The starting design is a 71-residue minibinder whose two helices lie against a mostly helical surface of a LysR-family transcriptional regulator from Heliorestis.

Target: MNFNQLKVFCLVAEVKSFSKAAKLAHLTQPAISSQIQSLESTLGATLFTRTSTGVYLTDAGQVAHHYIKKMLLIQEELNDQLRLHDQYLP

Starting design: SESEEERLARLRKRLKEFQDEINKLEEAVSEDDEGMVEVLKRLFKFLKERLKEMEEAVEELEKLEKEEDDD

Predicted structure:
């Protein structure tokens, strides 16, 4: 589980589309799908449901999105402080 | 504008609050929902590892801030 997978997961959750997320992230749709599948394997659950009306979070996906988003927001603030001290940033 | 010391203190407070939230939720998780319990265990293991790394980074930045004051 890595930072890029988590960002991709949150992006798909927010735009509700694998193809839109791929365009926004400058990745191919297979790359987006692969990163989501890897995260799902790590957590042991599917995170998205495809319906006739679109892509939605499962119950596990809603919980994961809540906590992963909070962690990413704190990480971004920390990254800003690290940049001020000329530290390596991913 | 906000000082570096104030920004680092806010970061430390947010990290502590998030860790406390995770610990509290771990204590409240019911074993009756085995599927969700397993997801939460794996998620919280990852989050706790990341939060520890972030705390260590904040600690290093705090050391650097102190050294600048001494110089």
């Amino acid at each position: 589980m890595n930072f890029n997978q988590l960002k991709v997961f949150c992006l798909v959750a927010e735009v509700k589309s694998f193809s839109k997320a791929a365009k926004l992230a400058h990745l191919t749709q297979p790359a987006i799908s692969s990163q989501i599948q890897s995260l799902e394997s790590t957590l042991g659950a599917t995170l998205f449901t495809r319906t006739s009306t679109g892509v939605y979070l499962t119950d596990a996906g809603q919980v994961a999105h809540h906590y992963i988003k909070k962690m990413l927001l704190i990480q971004e603030e920390l990254n800003d402080q690290l940049r001020l001290h000329d530290q390596y940033l991913p | 504008s906000e000082s570096e010391e104030e920004r680092l203190a806010r970061l430390r407070k947010r990290l502590k609050e998030f860790q406390d939230e995770i610990n509290k939720l771990e204590e409240a998780v019911s074993e009756d929902d085995e599927g969700m319990v397993e997801v939460l265990k794996r998620l919280f293991k990852f989050l706790k590892e990341r939060l520890k790394e972030m705390e260590e980074a904040v600690e290093e930045l705090e050391k650097l801030e102190k050294e600048e004051d001494d110089d």

Binder helix 1 runs along the target from His85 to Tyr67, making salt bridges to Glu77 and Lys70. Helix 2 runs back from the target's Asp59 to His85, presenting mainly hydrophobic side chains. All structures and effects on binding are predictions from evaluating modelled interfaces, not measurements. Each trial is compared with the template, the best design so far.

## Trial 1: L11Y and E21V

Together, L11Y and E21V are predicted to be strongly deleterious. In the template, binder Leu11 rests against the target's Glu77 and Leu78, while Glu21 lies against Tyr67 and pairs with Lys70. Tyrosine may be too bulky, and valine cannot form a salt bridge, but the variant's placement is too uncertain to tell what happens.

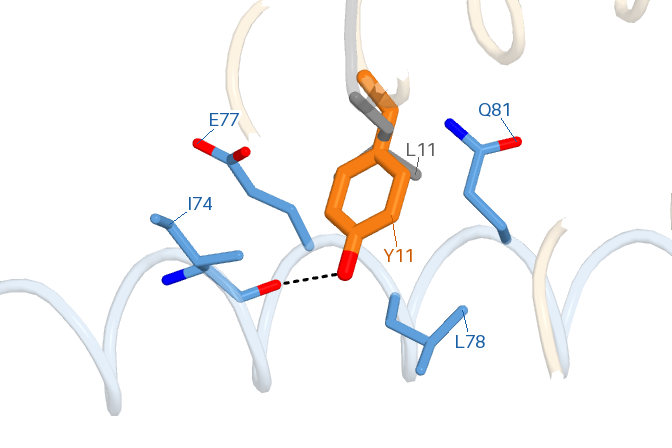
L11Y near Ile74, Glu77, Leu78 and Gln81, with the old side chain gray, the new one orange and target residues blue. Throughout, dashed lines are the polar contacts of just the one model drawn; some don't hold up in repeat predictions, and the text doesn't count them.

## Trial 2: R14K and F18L

R14K with F18L is predicted to be beneficial, and both enter the template. Binder Lys14 keeps the arginine's salt bridge to target Glu77 and its contact with Ile74, and also nestles against Glu77. Leu18 meets the same target residues as the phenylalanine: Tyr67, Lys70, Met71 and Ile74. Binder Ile22 gains Tyr67, although other contacts with Tyr67 and Met71 lapse. The smaller side chains may let helix 1 settle more comfortably.

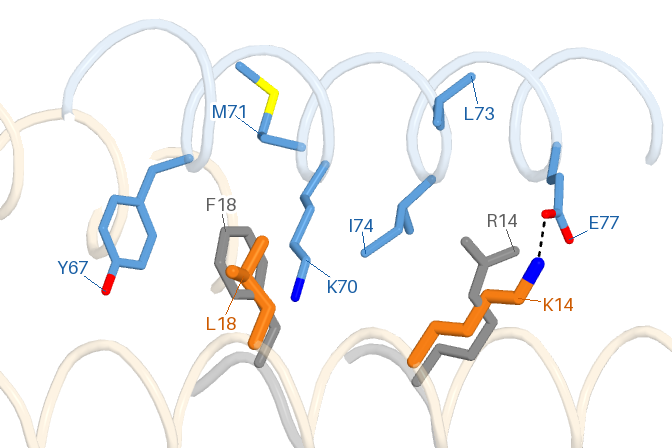
F18L and R14K beside target Tyr67, Lys70, Met71, Ile74 and Glu77.

## Trial 3: R10N and E21W

The pair R10N and E21W is predicted to be deleterious. Binder Arg10 forms a salt bridge with target Glu77, which the short, neutral asparagine only grazes. Glu21 hydrogen-bonds to target His66 and pairs with Lys70, whereas tryptophan merely brushes Tyr67. Losing these polar interactions is the likely cost.

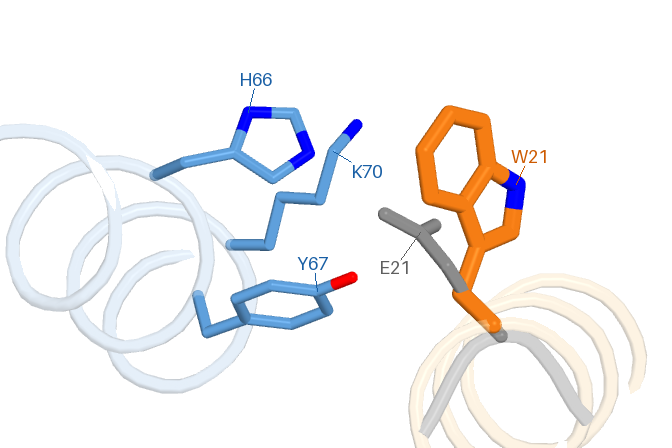
E21W near target His66, Tyr67 and Lys70.

## Trial 4: L15V and R50G

A deleterious effect is predicted for L15V with R50G. Shortening binder Leu15 loosens its contact with target Ile74. Glycine gives up Arg50's contact with target Phe3 and its hydrogen bond to Gln75, and may also destabilize helix 2. Binder Leu18 and Ile22 both lose Tyr67, and new contacts around target residues 43 to 45 apparently do not compensate.

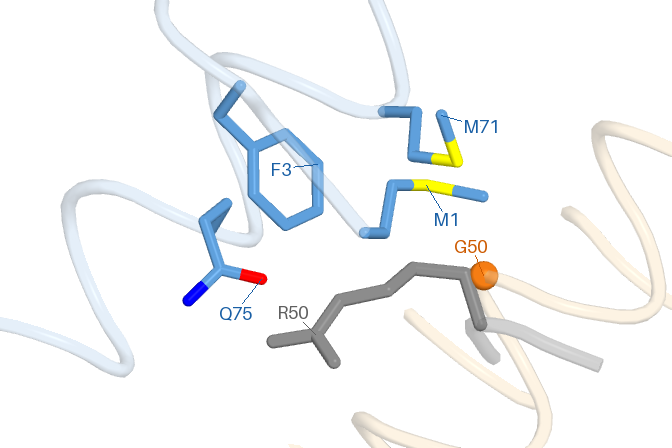
R50G near target Met1, Phe3, Met71 and Gln75.

## Trial 5: K14I and M36F

K14I and M36F are predicted to be strongly deleterious in combination. Isoleucine keeps binder Lys14's contact with target Ile74 but loses its salt bridge. Binder Arg7 now pairs with Glu77, giving up its hydrogen bond to Gln81. Phe36 meets target Asp59 and Ala60 just as methionine does. The lost charge is a plausible cause, though the rigid ring could contribute.

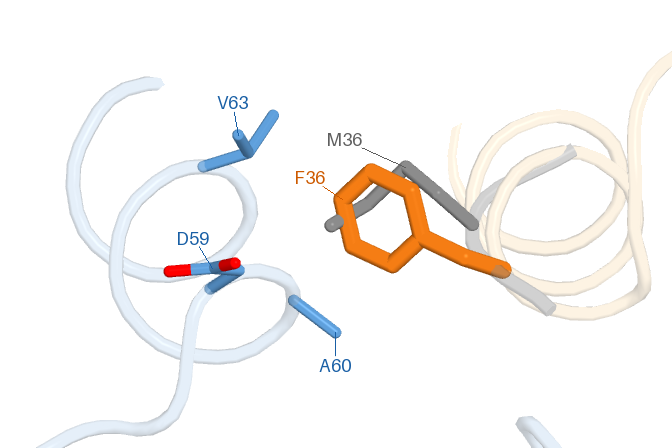
M36F beside target Asp59, Ala60 and Val63.

## Trial 6: L11I and F46L

Combining L11I with F46L is predicted to be neutral. Binder Ile11 keeps target Glu77 but loses Leu78, and Leu46 keeps Met1 but loses Leu6. Binder Leu43 and Leu47 pick up hydrophobic contacts nearby, perhaps offsetting the losses. Neither substitution is carried forward.

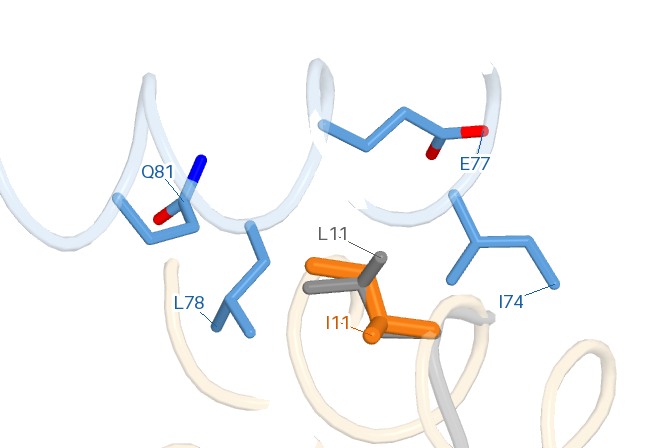
L11I beside target Ile74, Glu77, Leu78 and Gln81.

## Trial 7: L61F and E65D

For L61F with E65D, the predicted effect is deleterious. Binder Phe61 meets target Gln81, Leu82 and His85, as leucine does, and position 65 has no lasting contact either way. Binder Ala57 loses target Leu78, so the ring may prop the helix away. Aspartate is also a poorer helix former than glutamate.

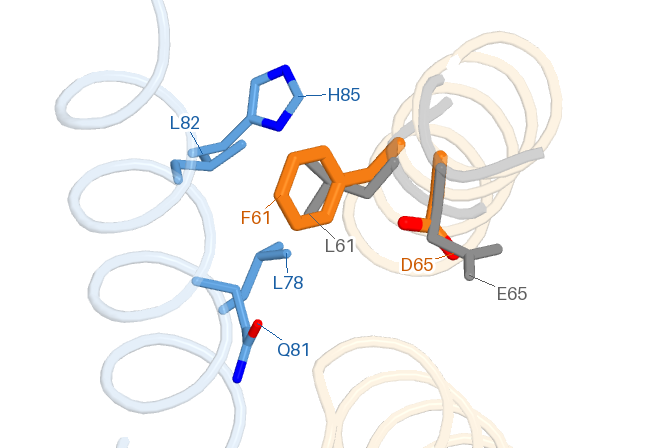
L61F and E65D with target Leu78, Gln81, Leu82 and His85.

## Trial 8: L11I and L15V

L11I paired with L15V is predicted to be beneficial, and this becomes the template. Binder Ile11 here retains both of leucine's target partners, Glu77 and Leu78, while Val15 draws back from Ile74. The contacts do not explain the gain. Each substitution has appeared before without an improvement, which suggests that its partner matters.

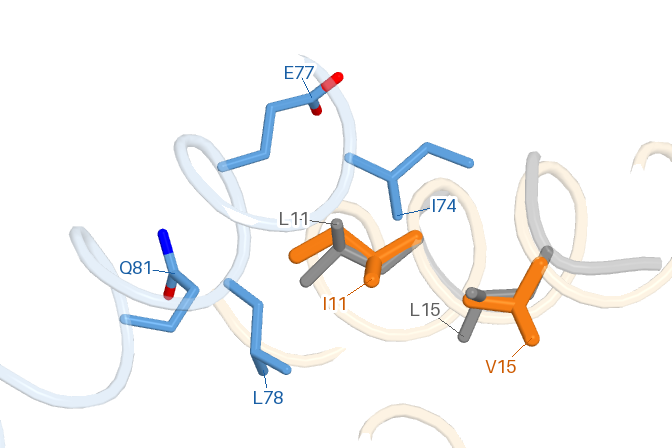
L11I and L15V facing target Ile74, Glu77, Leu78 and Gln81.

## Trial 9: R7W and R10D

Introducing R7W and R10D is predicted to be deleterious. Tryptophan still lies against target Gln81 but lacks binder Arg7's hydrogen bond to it. Asp10 replaces the salt bridge to target Glu77 with a nearby negative charge, probably turning attraction into repulsion.

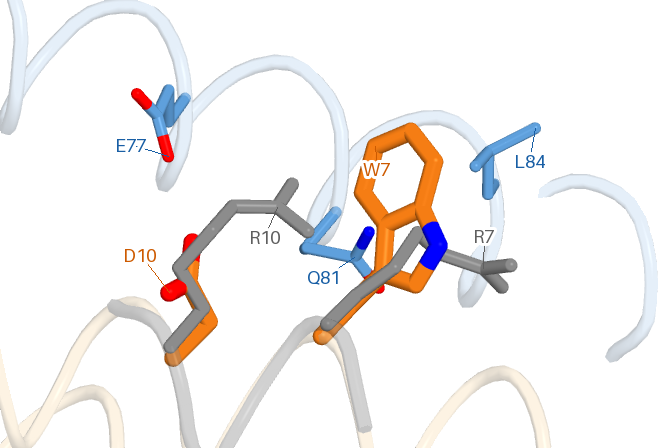
R7W and R10D near target Glu77, Gln81 and Leu84.

## Trial 10: V39F and M54I

The prediction for V39F with M54I is neutral, so the template stands. Binder Val39 reaches only target Ala60, whereas phenylalanine also reaches Leu43, Ala45, Val63 and Ala64. Ile54 keeps target Ile74, Gln75 and Leu78 but loses methionine's contact with Met71. Elsewhere, binder Phe46 gains Met71 and Met36 loses Asp59. Gains and losses may cancel.

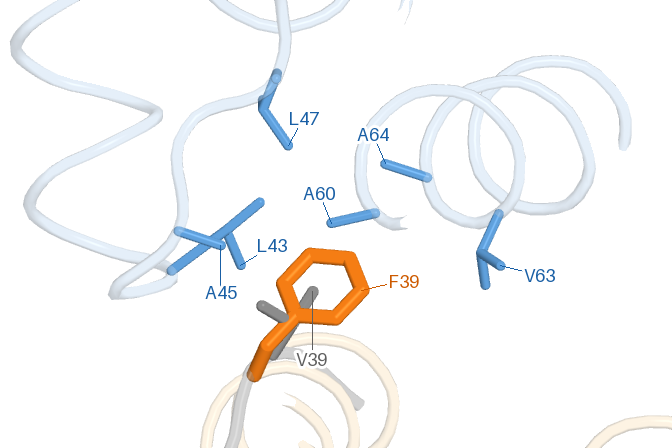
V39F among target Leu43, Ala45, Leu47, Ala60, Val63 and Ala64.

## Trial 11: I22V and F44L

I22V together with F44L is predicted to be deleterious. Both binder positions touch target Tyr67 in the template. Val22 still does, but Leu44 has no stable contact, and binder Glu21 also slips off the ring. Thinner packing around this tyrosine is the likely explanation.

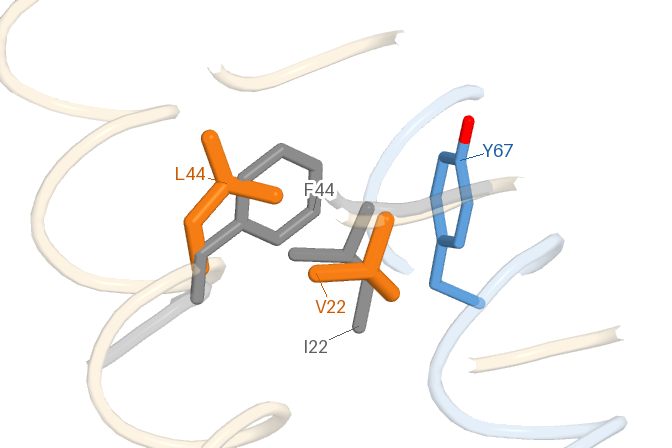
I22V and F44L around target Tyr67.

## Trial 12: R50H and V58N

With R50H and V58N, the change is predicted to be deleterious. In this template, binder Arg50 only skims target Met71, while histidine lies against Phe3 and Met71 and hydrogen-bonds to Gln75. Asn58 meets target Leu78 more closely than valine does. However, binder Met54 loses Met71 and Ala57 loses Leu78. Those losses, or a polar amide against a leucine, may outweigh the gains.

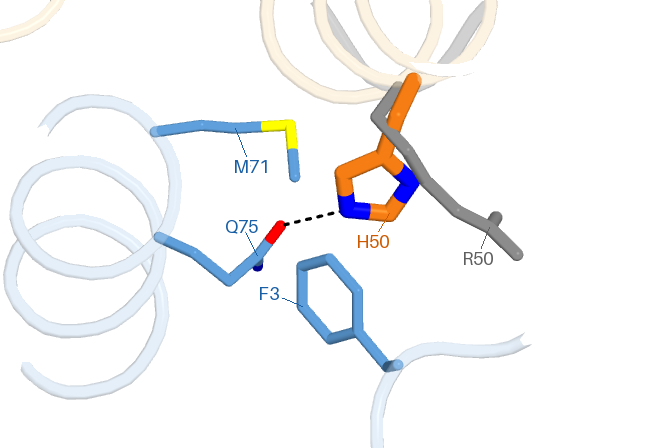
R50H beside target Phe3, Met71 and Gln75.

## Trial 13: V39F and K48R

V39F alongside K48R is predicted to be beneficial, and both are carried forward. Binder Phe39 again extends beyond Ala60 into the target's hydrophobic patch at Leu43, Ala45, Val63 and Ala64. Binder Phe46 gains Met71, and this time Met54 remains. Neither lysine nor arginine at 48 engages the target consistently, so the ring is the likelier contributor, though it is not tested alone.

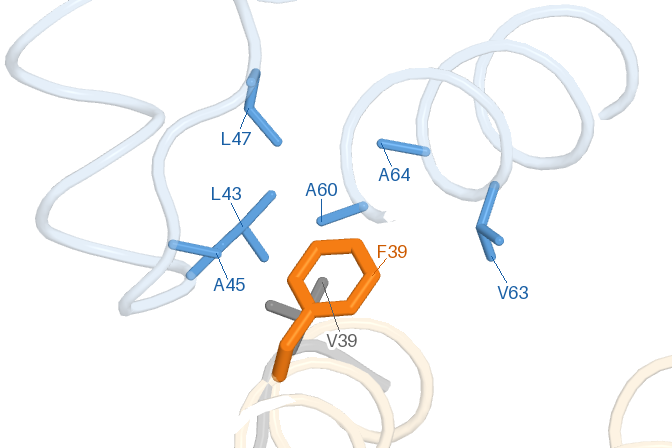
V39F with target Leu43, Ala45, Leu47, Ala60, Val63 and Ala64.

## Trial 14: K41R and M54I

A neutral effect is predicted for K41R with M54I, and neither is kept. Binder position 41 stays positive and makes no persistent target contact. Ile54 again loses target Met71 while holding Ile74, Gln75 and Leu78, which suggests that this position tolerates a branched hydrophobic side chain.

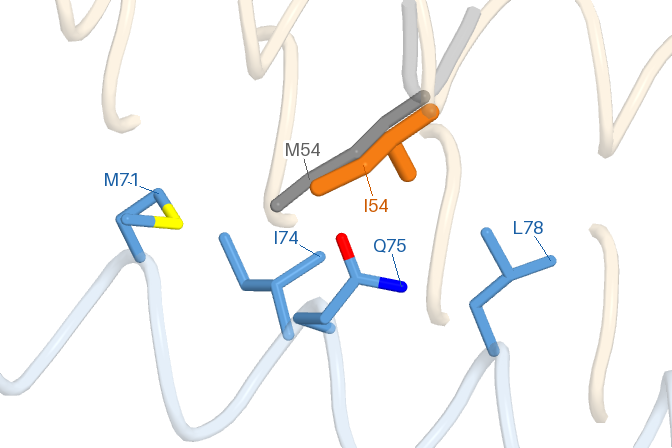
M54I beside target Met71, Ile74, Gln75 and Leu78.

## Trial 15: V15L and A57F

Making V15L and A57F is predicted to be deleterious. Binder Leu15 restores the contact with target Ile74, while Phe57 reaches only Leu78, as alanine already does. Binder Phe46 and Met54 both lose target Met71, and binder Leu43 trades Ile68 for Val63. The added bulk may shift helix 2.

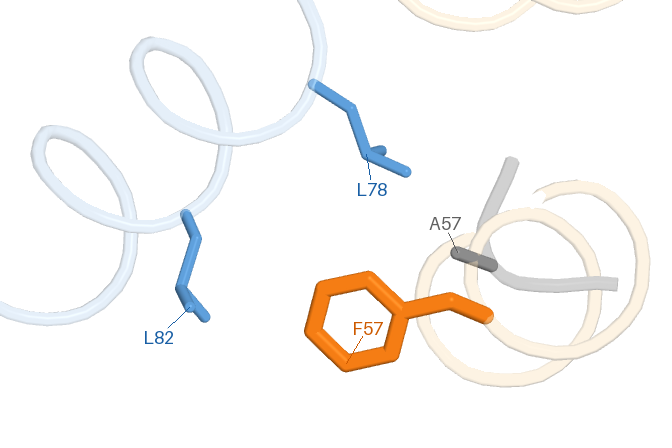
A57F beside target Leu78 and Leu82.

## Trial 16: E4K and L40N

E4K plus L40N is predicted to be deleterious. Binder Glu4 hydrogen-bonds to target His85, whereas lysine makes only glancing contact with it and Gln81. Position 40 hardly meets target Val63 with either side chain, though asparagine suits a helix less well. The lost hydrogen bond and a less stable helix could both contribute.

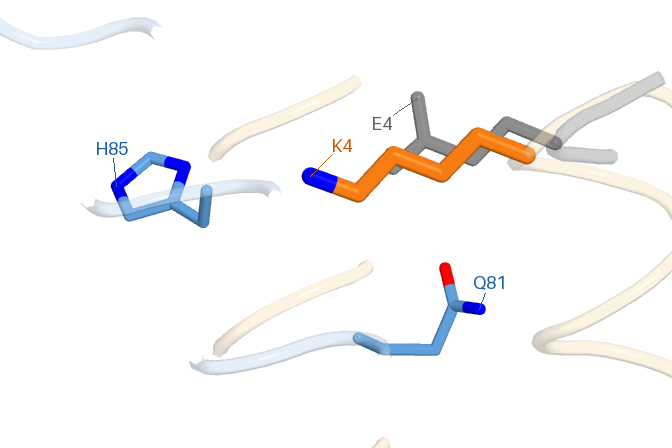
E4K near target Gln81 and His85.

## The final design

The best design comes from trial 13 and carries L11I, R14K, L15V, F18L, V39F and K48R. It is predicted to bind far better than the start, and its interface is modelled with confidence.

Final design: SESEEERLARIRKKVKELQDEINKLEEAVSEDDEGMVEFLKRLFKFLRERLKEMEEAVEELEKLEKEEDDD

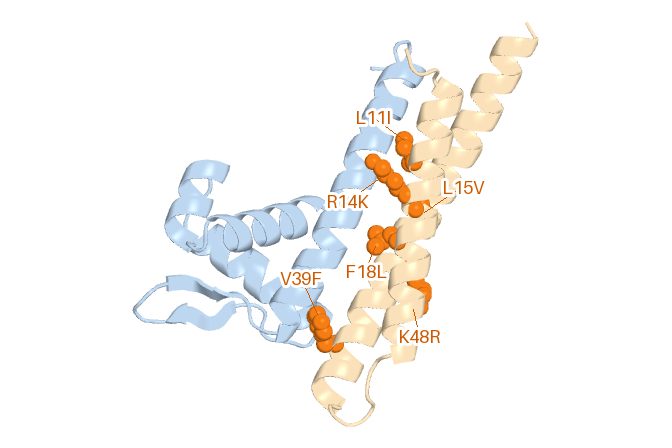
The final complex, with the target pale blue, the binder pale orange and side chains that differ from the start as orange spheres.

## What this target wants

The predictions favor a hydrophobic core over the target's Tyr67, Met71, Ile74 and Leu78, supplied by binder Leu18, Ile22, Leu25, Phe44, Phe46, Leu47, Met54 and Ala57. A large ring appears welcome at binder position 39, facing the patch around target Ala60 and Val63. Compact aliphatic side chains are favored at binder positions 11, 15, 18, 57 and 61.

Around that core, the predictions favor positive charges at binder positions 10 and 14 for target Glu77, glutamate at 21 for Lys70 and His66, arginine at 7 for Gln81, and glutamate at 4 for His85.

They argue against removing or reversing those charges, thinning the packing around Tyr67, putting rings at binder positions 11, 57 or 61, and placing glycine or asparagine in helix 2. Because every trial changes two residues, these preferences for individual positions remain inferences.